Substitutions in a nanobody designed against a SnoaL-like domain-containing protein

Target, a SnoaL-like domain-containing protein from Actinomycetes: MPDATAAAVHEHVRAFNARDLDALMRGFTEDAVWITGTTTVRGHAALTELFAGAMAELLPTLTVQSLLAGTDRAACQLVETLTVAGEQRICSIAGFYELRDGRIASAKIYREGSADV

Starting nanobody (VHH): EVQLVESGGGVVQPGGSLRLSCAASGFLKKNQLMEWVRQAPGKGPEWVSSIFWLLGILLYADSVKGRFTISRDNSKNTLYLQMNSLRPEDTALYYCARGFFSSGPRYGDSLDYSSQGTLVTVSS

Predicted structure:
């Protein structure tokens, strides 16, 4: 249902911002994929390492700007704030999510201004 | 320990292009933040660009945005910096580094790298 799909995306953002890796990973199917440009990360072990690395290296924070949710799919506009060289950098992101059994099975992430597609 | 070796520097006229390479001679994690830093004569180190390859995150200092492109080829264990529309103020010794420069509480005048850098001179 669209309400449940929207809730799953909001929970993903909440857990990510809280640095709560256990809660974050509970939101993914066991075979989930995370796609950014030409890079694909698959499965809980690899996703756990990905998100732990990003959290440690970049201090990221996500803010939802707009969310469109269907039954098992969502599209989300996000602002991502990163810390690099002691300064904040602000990036615009679009995420396209596919859910299975209330969990994210696939996420395709687009970063405005990044060339690697 | 990973050793990093920069190459591709040289002398070029304003408006010219160079491609810098940074070859790693050891294991480099795919989720490792990699960076380019430069040091002009008589100045301190200046962050230029960073890449977190697995998330497709590419970041640039305002002074180089739109002119420089960072990339990473994991099959060759190599980091690149494509520098276009070069200006005299881009003249510097360029280093690649693992992400210590841009994060962590130990900032500053000490770079955690194991290389000599590659010199870029832009002169008319």

The site spanned a helical stretch of the target, including L50, E57 and L58, and neighbouring strands and loops. Binder L33, F52, L54 and L55 lay against the helix, while binder W47, I57 and L59 covered the patch around target L82 and V84. Binder D62 formed a salt bridge with target R89. Numbering is sequential along each chain, not by an antibody scheme.

All structures and outcomes were computed rather than measured, with each substitution's effect inferred from the predicted complex. Each variant was made from and compared with the best design so far, termed the reference.

Together, S50Y, L54H and L59I were a large predicted loss for binding. Binder L54 had rested on target L50, binder L59 had covered target L82 and V84, and binder S50 had grazed V84. The variant could not be placed reliably on the target, so its contacts offered no explanation and no single substitution could be blamed.

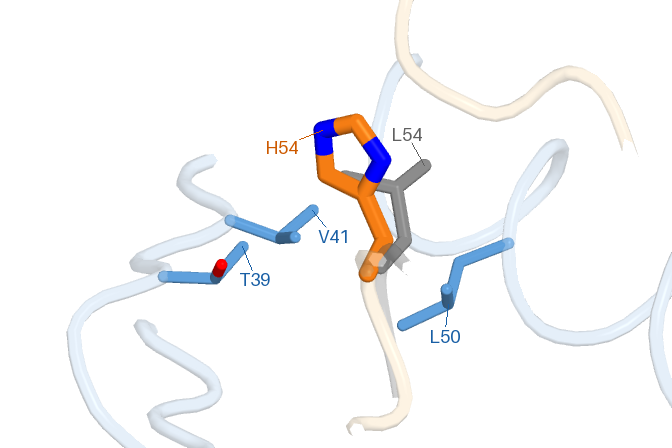
L54H is shown with target T39, V41 and L50, with the old side chain gray, the new one orange and target residues blue. The close-ups each come from a single predicted structure, whose polar contacts are dashed; the text counts only contacts that most of the models share.

With F52Y made, the binder was expected to bind about equally well. The ring stayed against target G53, A54 and L58, traded contact with E57 for L50, and hydrogen-bonded to the backbone of L50 and A54. The added polar contacts brought no evident advantage, and F52 was kept.

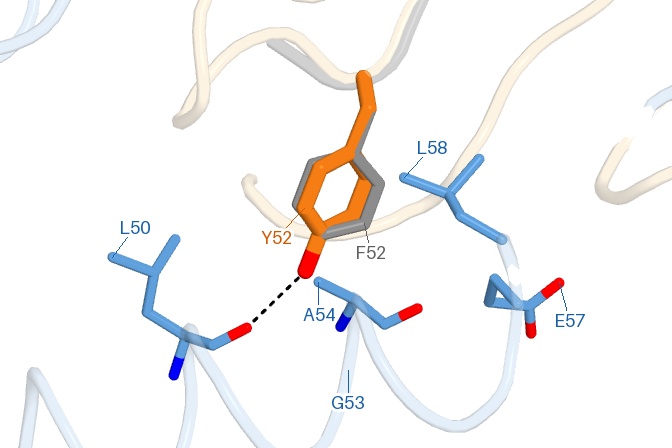
F52Y is shown with target L50, G53, A54, E57 and L58.

Against the reference, W53E likely tied on predicted binding. The tryptophan had leaned on target T39, which the glutamate only brushed, while binder L55 gained contact with target A54. The substitution was not adopted.

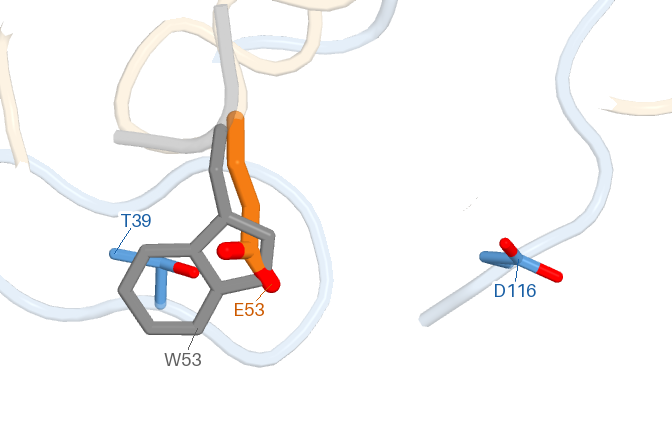
W53E is shown with target T39 and D116.

The W53G variant's modelled affinity seemed about the same as that of the reference. Glycine scarcely reached target T39, and binder F52 lost contact with target E57. Along with W53E, this suggested that the indole contributed little. The starting design remained the reference.

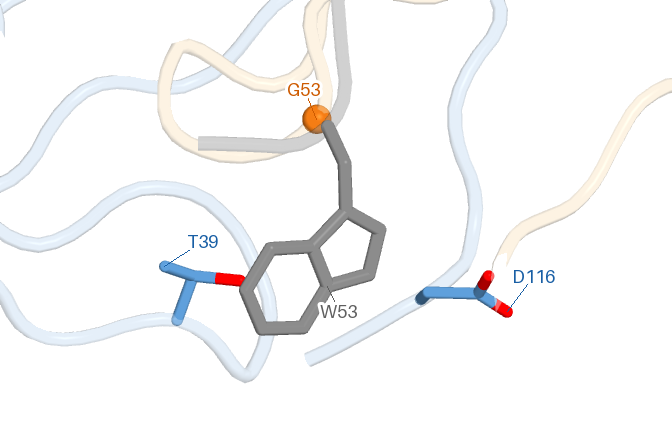
W53G is shown with target T39 and D116.

In the computed complex, the S103R variant bound more favorably than the reference. The serine had grazed target E57, and the arginine found no stable partner, so its own contacts did not explain the gain. Elsewhere, binder N31 settled against target E49 and binder F101 against target A85, suggesting an indirect effect. S103R was carried forward.

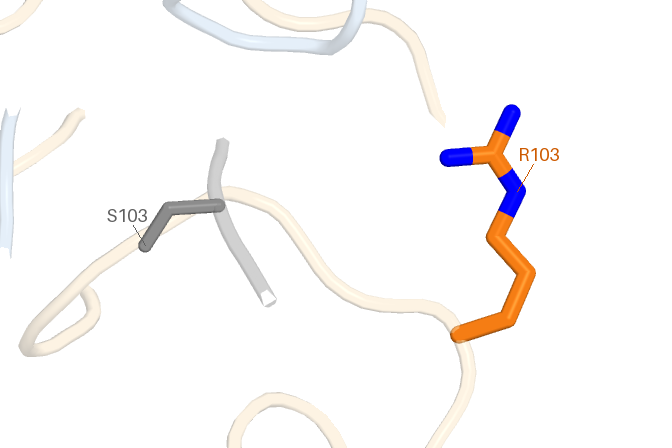
S103R is shown with the old binder laid onto the new pose and no target residue close enough to draw.

G56R, L58R and D112A together rendered the binder more potent in predicted binding. Where glycine had only skimmed target T36 and R111, binder R56 lay along target T36 and T39 and formed a salt bridge with D116. Binder R58 also paired with target D116, whereas the leucine had made no lasting contact. Binder position 112 had no stable partner before or after. The backbone of binder L33 gained a hydrogen bond to target E57, and binder W53 drew back from target T39. Positive charge beside the target's aspartate was a plausible source of the gain, although this variant isolated no substitution. It became the reference.

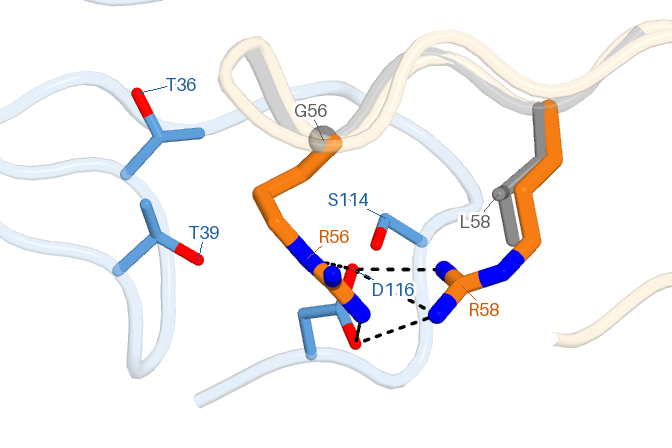
G56R and L58R are shown with target T36, T39, S114 and D116.

The combination of F52N, W53G and R56N was a large computed loss for binding. Binder N52 gave up the ring's contacts with target G53, A54, E57 and L58, and binder N56 kept target T36 but lost T39 and the D116 salt bridge. Binder I57 and L59 also came away from target L82 and V84, respectively. New backbone hydrogen bonds to target T36 and T39 did not compensate. Since W53G alone had been tolerated earlier, the missing aromatic ring and charge were the likelier causes. The reference was unchanged.

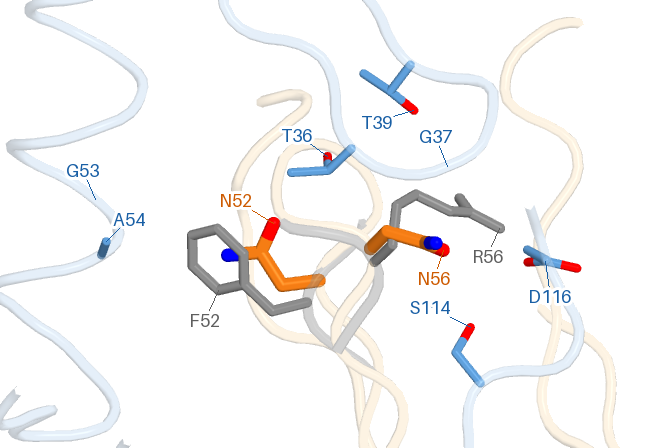
R56N and F52N are shown with target T36, T39, G53, A54 and D116.

With N31E, L55Y and I57V made, the binder was predicted to bind far worse. In the reference, binder N31 had hydrogen-bonded to the backbone of target E49, binder L55 had met target L50 and R111, and binder I57 had rested on target L82 and R111. The variant yielded no trustworthy pose and was set aside. Charge repulsion, crowding by tyrosine and the shorter reach of valine were all possible but could not be distinguished.

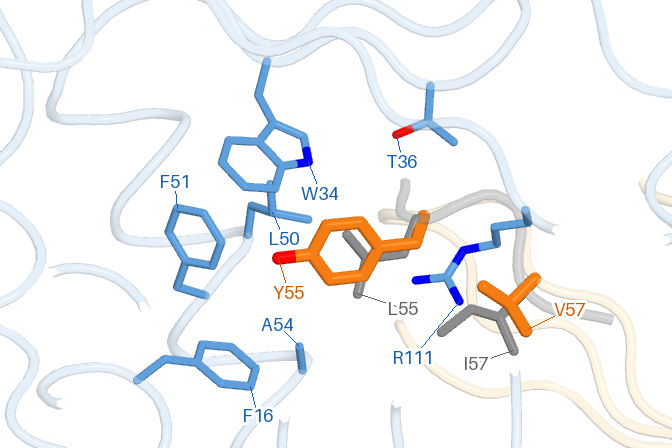
L55Y and I57V, laid onto the earlier design's pose, are shown with target F16, W34, L50, F51 and R111.

Against the reference, the variant with W53E, R56G and R58Y likely lost on modelled binding. Neither binder G56 nor Y58 could keep a salt bridge to target D116, and the backbone bond from binder L33 to target E57 disappeared. Binder position 53 remained marginal to the interface. Removal of the arginines was therefore the more probable cause, and both were retained.

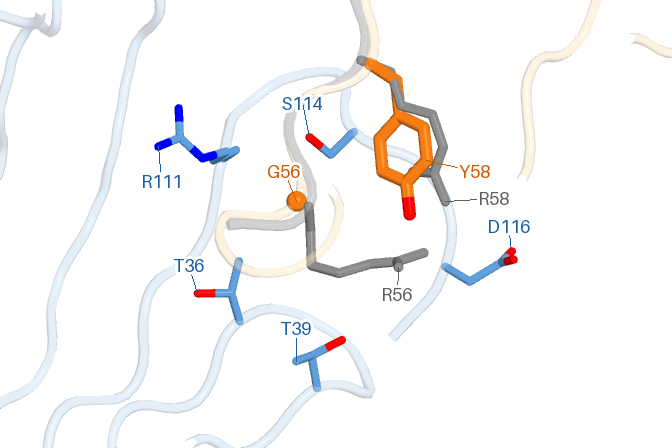
R56G and R58Y are shown with target T36, T39, R111, S114 and D116.

With W53E, L54G and R56D, the predicted affinity seemed about the same as that of the reference. Binder D56 still touched target T36, but neither it nor binder R58 formed a salt bridge with target D116. Binder G54 only skirted target L50, on which the leucine had rested, and binder E53 stayed peripheral. The contacts did not explain the tie. A benefit from L54G might have offset the lost charge pairing, but this was not tested separately. The variant was not adopted.

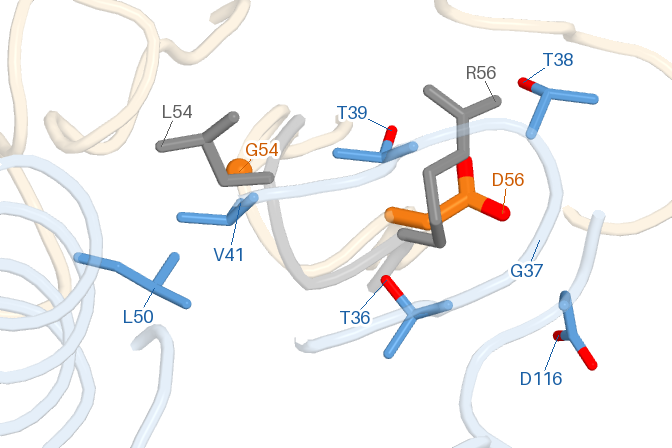
R56D and L54G are shown with target T36, T39, V41, L50 and D116.

In the modelled complex, the F52W variant bound far less favorably than the reference. Tryptophan met the same target residues as phenylalanine, namely G53, A54, E57 and L58. However, binder L33 lost its hydrogen bond to target E57, and binder I57 and L59 separated from target L82 and V84, respectively. The larger ring may have propped the surfaces apart, which would fit the earlier tolerance of tyrosine, a closer match in size. F52 was kept.

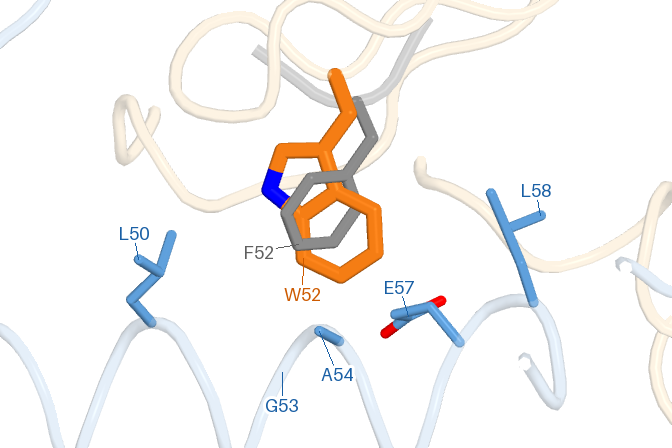
F52W is shown with target L50, G53, A54, E57 and L58.

Q32K, L54G and F100L together rendered the binder more potent in computed binding. Binder K32 formed a salt bridge with target E57, which the glutamine had hardly reached. Binder G54 largely released target L50, while binder N31 moved against it and lost its hydrogen bond to target E49. Binder position 100 made no persistent contact in either form. The new charge pair was a reasonable explanation, though the glycine may also have helped the loop settle. All three substitutions were carried forward.

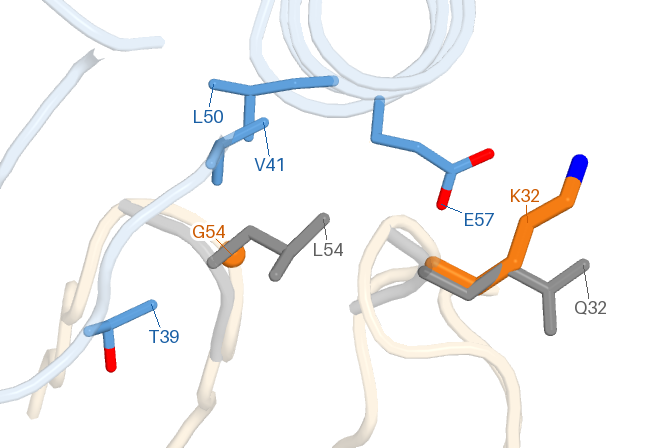
L54G and Q32K are shown with target T39, V41, L50 and E57.

Combined, S50G, S102R and R103S were predicted to be roughly binding-neutral. Binder R103 had by now formed a salt bridge with target E57, which the serine lost, but binder R102 lay against target E57 and L59, where S102 had made only glancing contacts. Binder G50 lost a faint contact with target V84, binder L33 shifted from target E57 to V84, and binder D62 lost its pairing with target R89. Moving the arginine by one position may have balanced these changes. The reference stood.

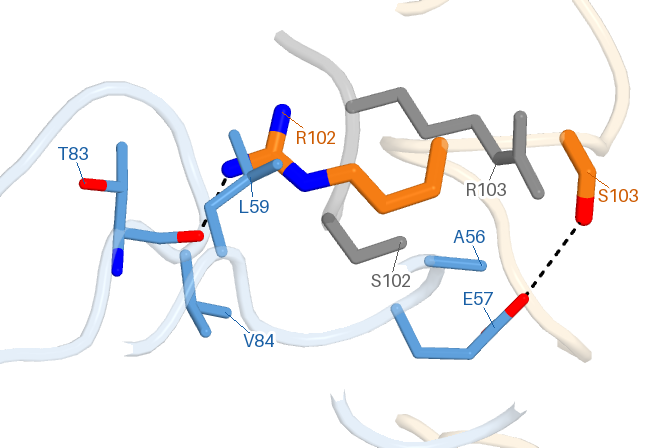
S102R and R103S are shown with target A56, E57, L59, T83 and V84, with the old binder laid onto the new pose.

With R56G made alone, the binder was expected to bind worse. The arginine's salt bridge to target D116 and its close fit along T36 and T39 were lost, and the return of binder W53 to target T39 did not make up for them. This isolated an advantage of arginine over glycine, presumably from charge, packing or both. R56 was retained.

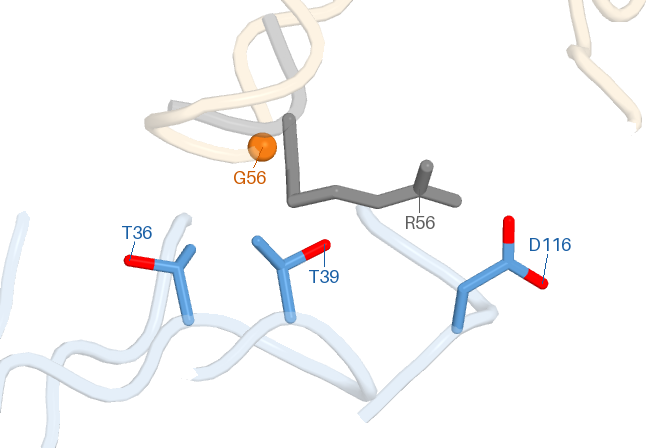
R56G is shown with target T36, T39 and D116.

Against the reference, P105K likely tied on predicted binding. Neither proline nor lysine held a contact with the target, consistent with a position outside the interface, and the substitution was not adopted.

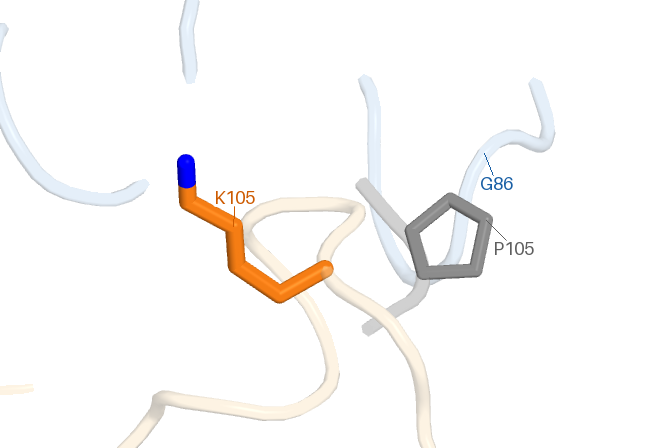
P105K is shown with target G86.

The best design carried Q32K, L54G, G56R, L58R, F100L, S103R and D112A. It was predicted to bind far better than the starting nanobody, and its interface was modelled with confidence.

Final sequence: EVQLVESGGGVVQPGGSLRLSCAASGFLKKNKLMEWVRQAPGKGPEWVSSIFWGLRIRLYADSVKGRFTISRDNSKNTLYLQMNSLRPEDTALYYCARGLFSRGPRYGDSLAYSSQGTLVTVSS

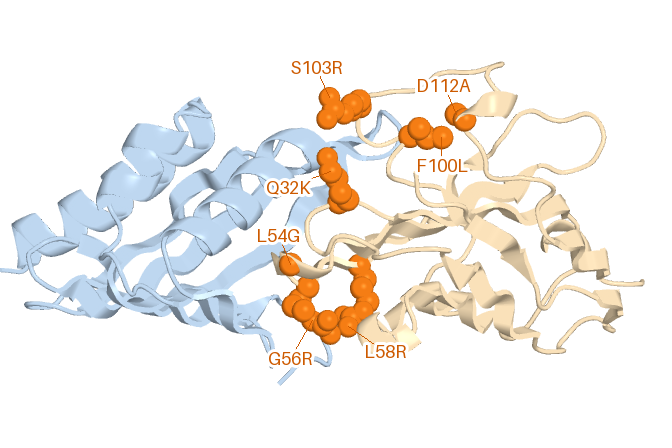
The final complex is shown with the target pale blue, the binder pale orange and side chains that differ from the start as orange spheres.

Overall, the predictions favored a closely fitted hydrophobic centre bordered by positive charge. At binder position 52, a phenylalanine-sized ring suited the target helix, with L33 and L55 alongside. Binder W47, I57 and L59 supplied nonpolar cover around target L82 and V84, although none was varied alone. Around this centre, the favored design placed binder R56 and R58 beside target D116, and binder K32 and R103 beside target E57. Single substitutions supported R56 and R103, though each could be replaced without net cost in a combination. Binder positions 53 and 105 tolerated the replacements tried, and position 54 needed no large side chain. The predictions argued against tryptophan at 52, glycine at 56, and combined changes that altered the size or polarity of the central hydrophobic residues.